Substitutions in a minibinder against a Roseburia intestinalis DUF1492 protein

Target, the DUF1492 domain-containing protein (possibly one domain of it): MHKRLYAVQEAEVQKDIKRKLERYRKLMEMAKELQKQADELENRAEAVGSKRITDMPRGGNHMTTEDLIVKKADIEKRRDIFLRRAADEKRIVQQYIDTVESPKHNRLLCGIYLEDLSVNEIAEKEGYSVRQEWRIYKEAHEMVNID

Starting binder, 93 residues: SDEEFGEEFEDFLDSASDMADRAAELLADYLNNDLGLNVDIDEDVFPNRSSVLSEDAMIIDFFVETDDGLLSYSVRVDRDGATITGKGRRVRQ

Co-folded model of the target and the binder:
């Protein structure tokens, strides 16, 4: 006989668990976006640098090659800050996942939160239907113990 | 690592979680109120993948269990609100 008093507390705990497990992946996603922005600035700087000087306005509304390089450096510094924090968070997320003893549930959590796989991609790798993988997903989050 | 920007990271992570919640709520509302489906947000709507577009914007892909099978939807969330950007594609199994 399960007591229903746990239903409200379990929902709040499950929401907290998901937020903790997502921290590494979300920081890595932001770092990847910053890298994309840095690459775009590099491409713009190459385009500006290849134009004839007489075709290139100075000041005004256009960024010079130097302006683009400075902005790119700022973006790269920010990316590195996110990568550094992500490395710390990865260890914590791994520790939470390690509380799950079931191998198939553990592998699903690793795939989602550490390896940046979609539920669909994990289902394909494991030979499960997407519906089966969704059931495993819900079960896995119920198994995580946050100390 | 020797450098931490705790408050900035916590603000980002909280914002990302809020955006994901809003995306799921928008999708469930659309499916139930605009399309007349009877989906349960906790049982029939589940995240497949997300992508960060900026500190203030995300795209989240969802699978949705419906009577017509498993469908995929995409939701963009940003400061201005949330918008369904990919609608009702069948999920290949």
């Amino acid at each position: 006989m399960h007591k229903r008093l746990y239903a409200v507390q379990e929902a709040e705990v499950q929401k907290d668990i998901k937020r903790k497990l997502e921290r590494y992946r979300k920081l890595m996603e932001m770092a990847k976006e910053l890298q994309k922005q840095a690459d775009e600035l590099e491409n713009r700087a190459e385009a500006v640098g290849s134009k004839r000087i007489t075709d290139m306005p100075r000041g005004g509304n256009h960024m010079t090659t130097e302006d683009l390089i400075v902005k790119k450096a700022d973006i790269e510094k920010r990316r590195d800050i996110f990568l550094r924090r992500a490395a710390d968070e990865k260890r914590i997320v791994q520790q939470y996942i390690d509380t799950v003893e079931s191998p198939k549930h553990n592998r699903l959590l690793c795939g989602i939160y550490l390896e940046d796989l979609s539920v669909n991609e994990i289902a394909e790798k494991e030979g499960y239907s997407v519906r089966q993988e969704w059931r495993i997903y819900k079960e896995a989050h119920e198994m995580v113990n946050i100390d | 690592s020797d450098e931490e920007f705790g408050e900035e990271f916590e603000d980002f992570l909280d914002s990302a979680s809020d955006m994901a919640d809003r995306a799921a709520e928008l999708l469930a509302d659309y499916l139930n109120n605009d399309l007349g489906l009877n989906v349960d947000i906790d049982e029939d709507v589940f995240p497949n993948r997300s992508s960060v577009l900026s500190e203030d914007a995300m795209i989240i892909d969802f699978f949705v269990e419906t009577d017509d099978g498993l469908l995929s939807y995409s939701v963009r969330v940003d400061r201005d609100g949330a918008t369904i950007t990919g609608k009702g594609r069948r999920v290949r199994q």

The site had two mainly helical patches. The binder's first helix lay against target Leu27, Met30, Ile81 and Phe82, a nonpolar surface ringed by arginines and lysines. Its strands reached target Ser118 to Glu121, Val130, Arg131 and Trp134. All structures and outcomes here were computed, and none came from an assay.

Each variant was built on the best design so far, called the reference. Substituted residues belong to the binder, and the partners they touch belong to the target.

1. F12M + L13E + R49W + L70F altered both patches. Phe12 had packed against Lys26, Leu27, Met30 and Phe82, and Leu13 against Arg23, Lys26 and Leu27. Arg49 had paired with Asp116 and Glu121, and Leu70 had touched Val130. The variant ranked far lower, and no reliable pose emerged. Burying a charge at position 13 may have contributed, but no single substitution could be blamed.

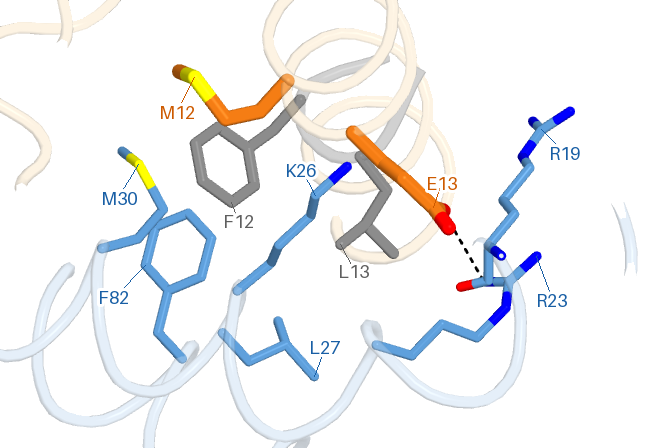
L13E and F12M near target Arg23, Lys26, Leu27, Met30 and Phe82, with old side chains gray, new ones orange and target residues blue. Dashes in these pictures mark polar contacts in a single prediction; a bond that most other predictions lack is treated as absent in the text.

2. E3K + F12M changed Glu3, which had no lasting contact, and the well-packed Phe12. The pair was predicted to diminish binding sharply. Met12 retained only Met30, and Lys3 found no partner. Losing the ring was the likelier cause, though added positive charge near a basic target could also have mattered.

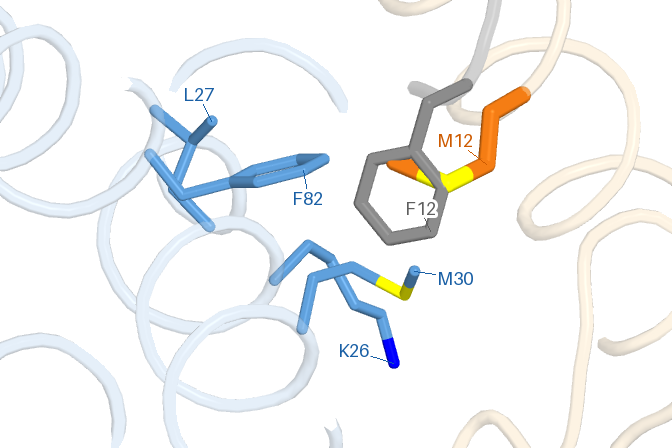
F12M beside target Lys26, Leu27, Met30 and Phe82.

3. E10D + F12V + E55R replaced Phe12 along with Glu10, which bridged to Arg23 and Arg85, and Glu55, which touched Met30 and bridged to Arg78. This was far inferior by the score. Asp10 reached only Arg85, Val12 lost Lys26 and Leu27, and Arg55 merely grazed Met30. Shortened side chains and a reversed charge probably shared the cost.

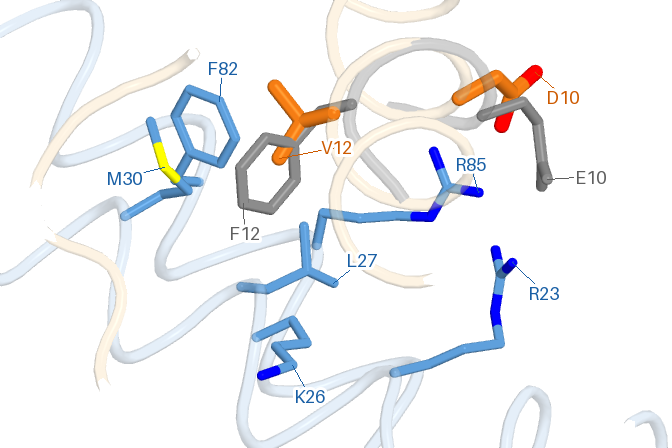
F12V and E10D among target Arg23, Lys26, Leu27, Met30, Phe82 and Arg85.

4. In F5Y + S17Y + V52R, the old residues had rested on Ile81, on Arg19, and on Glu29 and Met30, respectively. The combination was expected to hurt badly. Tyr5 kept Ile81 and Tyr17 added a hydrogen bond to the Arg19 backbone, but Arg52 left Met30, and binder Arg49 lost Asp116 and Ser118. The lost nonpolar packing at 52 was one plausible cause.

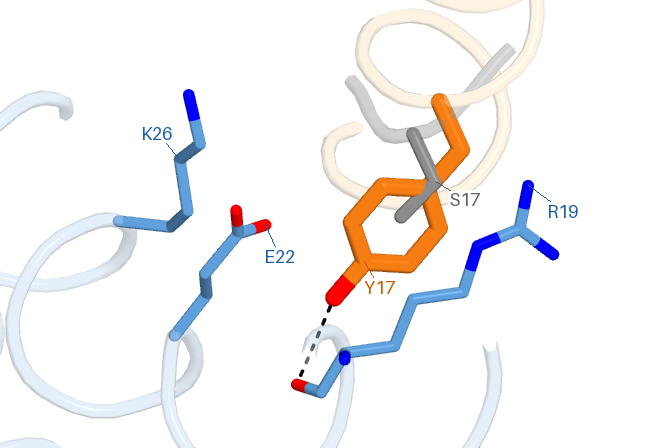
S17Y near target Arg19, Glu22 and Lys26.

5. N48E + F63N changed Asn48, which hydrogen-bonded to the backbone of Val119 and Asn120, and Phe63, which lay on Asn120 and Val130. The variant ranked higher and became the reference. Glu48 hydrogen-bonded to Ser118 and Asn120 and packed on Trp134, to which Asn63 also hydrogen-bonded. This polar network apparently outweighed binder Arg49's loss of Asp116 and Ser118, although the two substitutions were not separated.

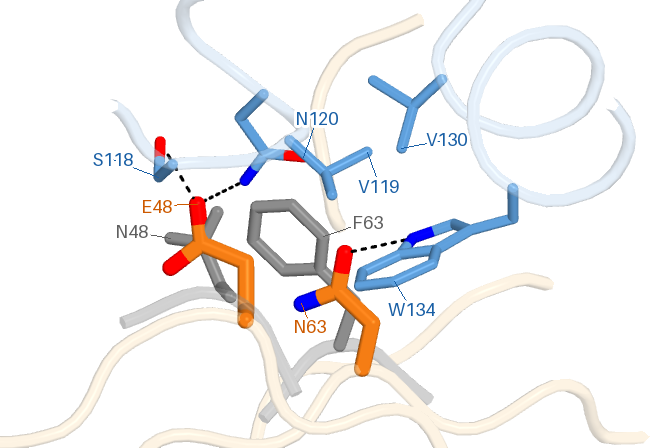
N48E and F63N with target Ser118, Val119, Asn120, Val130 and Trp134.

6. V52H + L53Y + M58D + N63S removed Val52 from Glu29 and Met30, and Asn63 from its bond with Trp134. Leu53 and Met58 had only brushed Glu33 and Lys26. The design ranked far below the reference. Tyr53 reached Met30, but His52 and Asp58 made no stable contacts, Ser63 lacked the hydrogen bond, and binder Glu55 lost Met30 and Arg78. Disruption around Met30 again seemed a likely contributor.

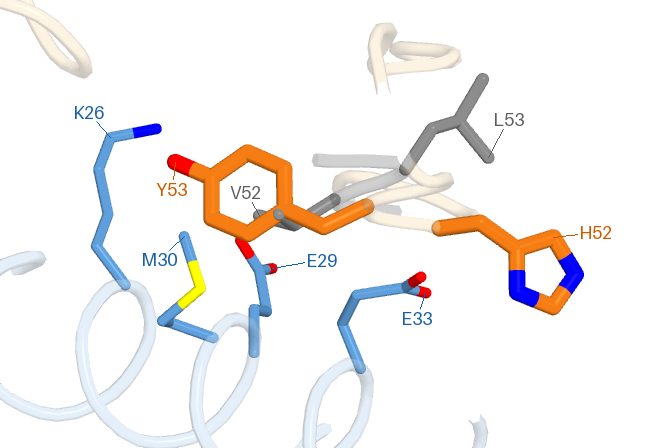
V52H and L53Y near target Lys26, Glu29, Met30 and Glu33.

7. F9V + E43D + E48A shortened Phe9, which covered Ile81, Phe82 and Arg85, Glu43, which paired with Lys138, and the hydrogen-bonding Glu48. The ranking was essentially unchanged, so the reference stayed. Val9 kept Phe82 and Arg85, Asp43 made a backbone hydrogen bond to Lys138, and Ala48 still touched Trp134. Neither the ring at 9 nor the carboxylate at 48 appeared indispensable.

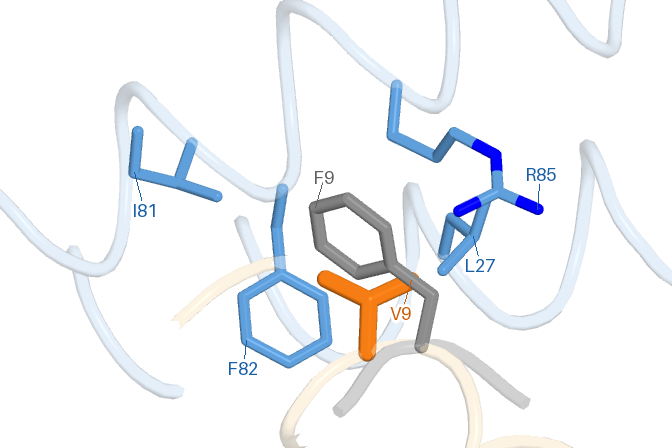
F9V facing target Leu27, Ile81, Phe82 and Arg85.

8. F9M + E10K + F12Y + E48Y changed both central phenylalanines of the helix, Glu10, then paired with Arg23, and Glu48 at Ser118 and Asn120. Predicted binding was greatly diminished. Tyr12 preserved its packing and bonded to the Lys26 backbone, but Met9 lost Ile81, Lys10 had no partner, and Tyr48 made no hydrogen bonds. Lysine was probably ill suited to the neighboring target arginines.

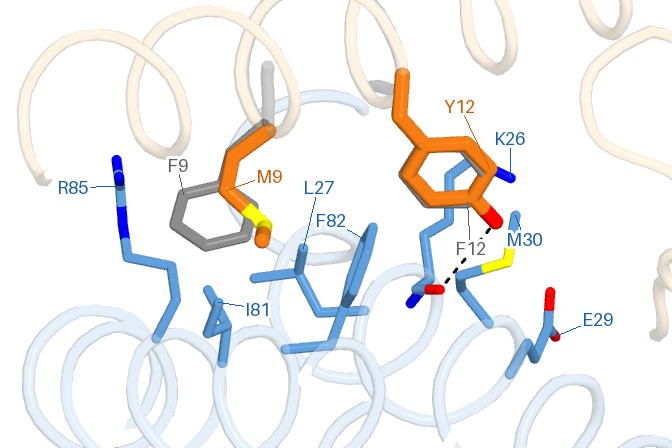
F12Y and F9M against target Lys26, Leu27, Met30, Ile81, Phe82 and Arg85.

9. F5P + E48V + G86S + Q93D replaced Phe5 on Ile81, Glu48 in its polar network, the noncontacting Gly86, and Gln93, which skimmed Ser129 to Arg131. The variant was markedly inferior by the score. The pose shifted: Pro5 still touched Ile81, but binder Phe9 left Ile81 and Arg85, and Val48 sat by Trp134 and Tyr137. Proline, which lacks a backbone NH, may have disturbed the helix.

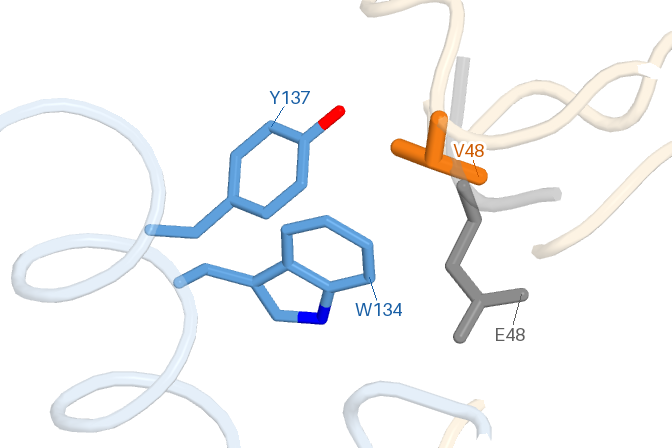
E48V near target Trp134 and Tyr137, with the old binder superimposed on the new pose.

10. D18V + D42S + E48Y removed Glu48's hydrogen bonds and two aspartates that had grazed Arg19 and Ala11. It ranked much lower. Val18 and Ser42 made no lasting contacts. Tyr48 packed on Ser118, Asn120 and Trp134, but binder Arg49 lost Glu121 and binder Asn63 lost its hydrogen bond. Since alanine had been tolerated at 48, crowding was a reasonable suspect.

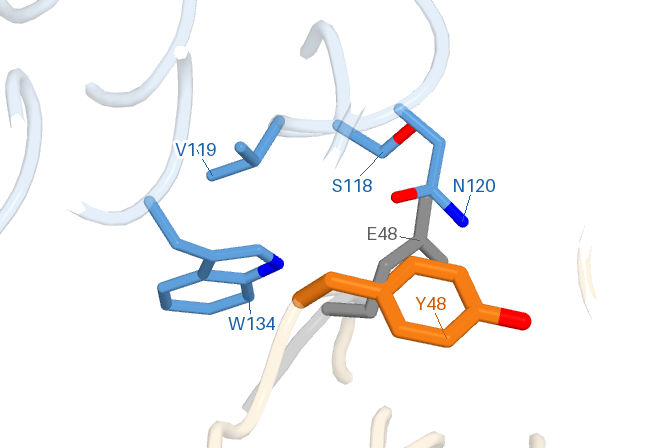
E48Y beside target Ser118, Val119, Asn120 and Trp134.

11. S1E + P47V + V91L involved the free Ser1, Pro47 at the fringe of Trp134 and Tyr137, and Val91 on Val130. These substitutions were expected to hurt. Glu1 remained free, Val47 only brushed Trp134, and Leu91 lost Val130, perhaps because its shape fitted less well.

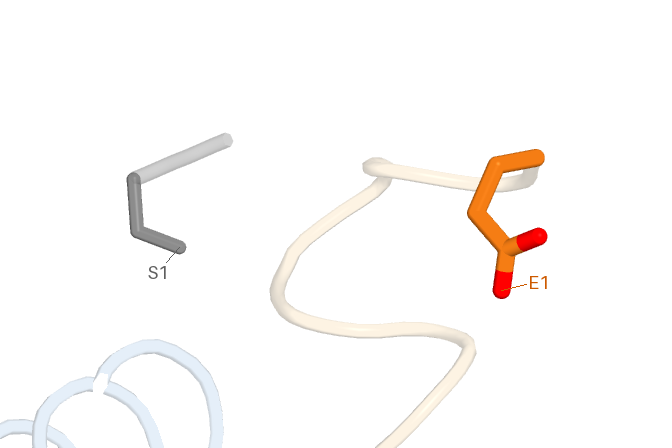
S1E with the old binder superimposed on the new pose and no target residue near enough to draw.

12. E48F + S51L changed Glu48, bonded to Ser118 and Asn120, and Ser51, which scarcely met Glu29. The pair was predicted to diminish binding strongly. Phe48 touched only Ser118, and Leu51 had no stable partner. Binder Arg49 and Asn63 lost the same bonds as in variant 10, again suggesting that a ring at 48 upset its neighbors.

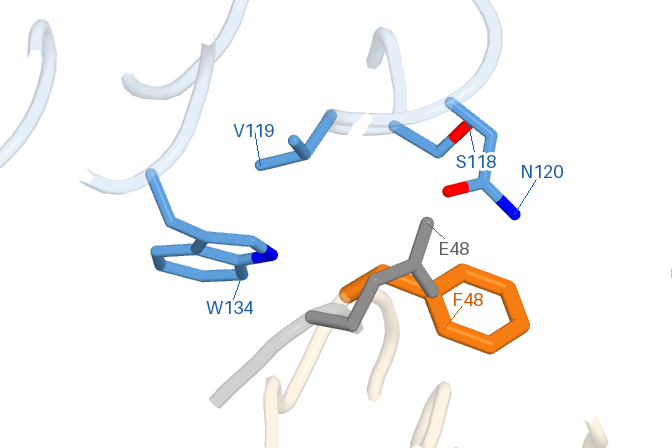
E48F beside target Ser118, Val119, Asn120 and Trp134.

13. F5P + F46G + L70M replaced Phe5 on Ile81, Phe46 on Trp134, Tyr137 and Lys138, and Leu70 on Val130 and Arg131. The result was inferior by the score. The pose shifted, as in the other Pro5 variant. Pro5 now touched Ile81, Phe82 and Arg85, and Met70 touched Val130 and Trp134, but these contacts apparently could not offset the displaced helix and the packing that Gly46 gave up.

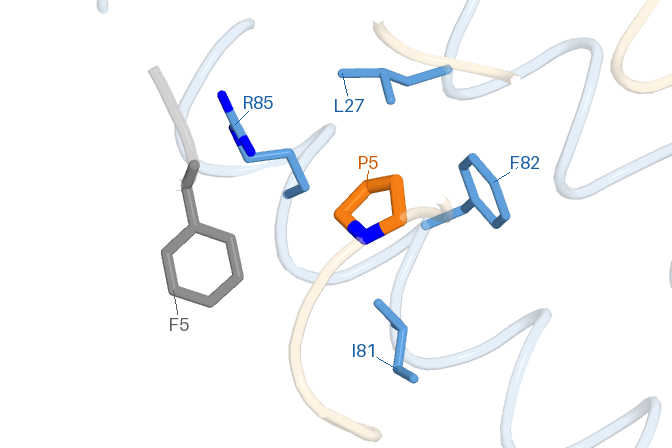
F5P near target Leu27, Ile81, Phe82 and Arg85, with the old binder superimposed on the new pose.

14. F9V + D21E + E65D + T85L changed Phe9 on Ile81, Phe82 and Arg85, Asp21 and Glu65, paired with Arg19 and Arg131 respectively, and the noncontacting Thr85. The set was predicted to boost binding and was carried forward. Val9 packed on Leu27, Phe82 and Arg85, Glu21 reached both Lys15 and Arg19, Asp65 kept its bridge, and Leu85 stayed clear. Glutamate's longer reach may have helped, though no substitution was isolated.

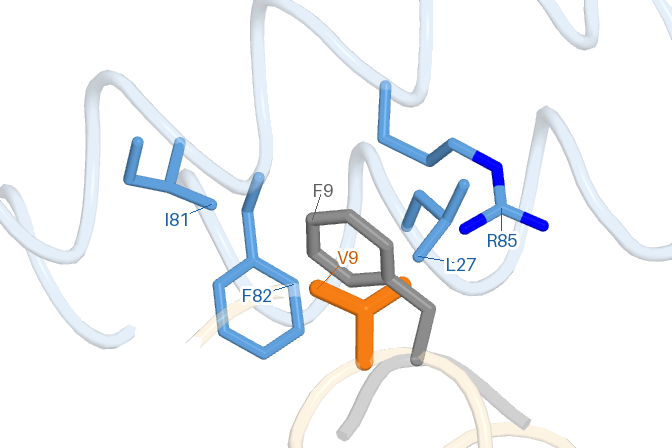
F9V facing target Leu27, Ile81, Phe82 and Arg85.

15. D42A + E43N + D65E altered Asp42, barely at Ala11, Glu43, bonded to Lys138, and Asp65, paired with Arg131. The variant ranked about level and was not kept. Ala42 made no contact, Asn43 retained the backbone hydrogen bond without the salt bridge, and Glu65 still paired with Arg131. Either acid seemed adequate at 65.

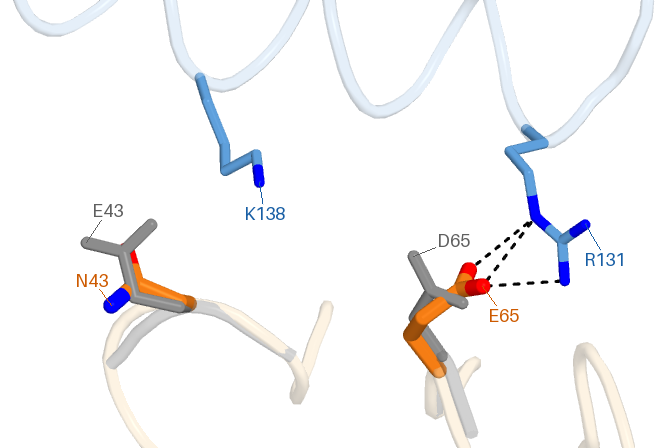
D65E and E43N with target Arg131 and Lys138.

16. E8I + A20S + S54G replaced Glu8, which bridged to Arg78, the noncontacting Ala20, and Ser54, which grazed Met30. The variant was superior by the score and became the reference. Ile8 packed on Phe82, Ser20 brushed Lys26, and the Gly54 backbone hydrogen-bonded to Glu33. Binder Phe12, Val52 and Glu55 gained Leu27, Glu33 and Leu34, respectively. Wider nonpolar packing and a more adaptable loop could both have contributed.

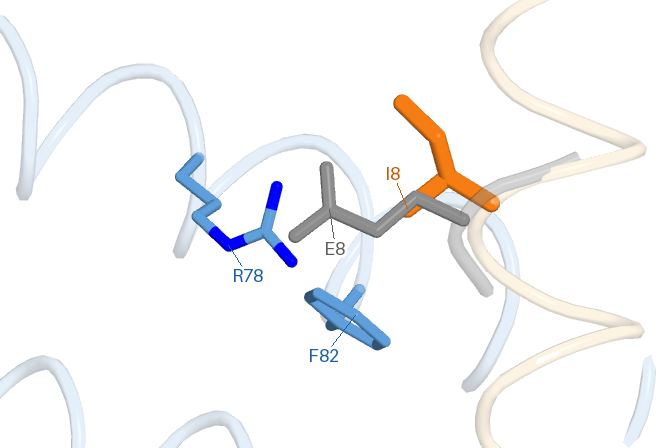
E8I near target Arg78 and Phe82.

Variant 16 was the best overall, ranking far above the start with a confidently predicted interface. It carried E8I + F9V + A20S + D21E + N48E + S54G + F63N + E65D + T85L.

Final binder: SDEEFGEIVEDFLDSASDMSERAAELLADYLNNDLGLNVDIDEDVFPERSSVLGEDAMIIDFNVDTDDGLLSYSVRVDRDGATILGKGRRVRQ

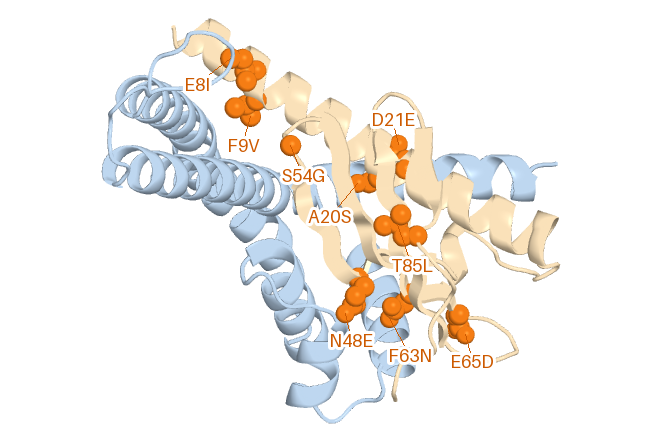
The final complex, with the target pale blue, the binder pale orange and side chains that differ from the start as orange spheres.

The predictions favored a nonpolar helix face, with binder Phe5, Ile8, Val9, Phe12 and Leu13 covering target Leu27, Met30, Ile81 and Phe82, and binder Val52 also on Met30. Around it they favored acids at binder positions 10, 21, 55 and 65, facing target arginines. At target Ser118, Asn120 and Trp134, they favored binder Glu48 with Asn63, flanked by Phe46, while binder Leu70 and Val91 covered target Val130.

They disfavored replacing binder Phe12 or Val52, basic residues at 10 or 55, proline at 5, and aromatic residues or valine at 48. Every variant combined substitutions, so these were recurring or plausible patterns rather than isolated effects.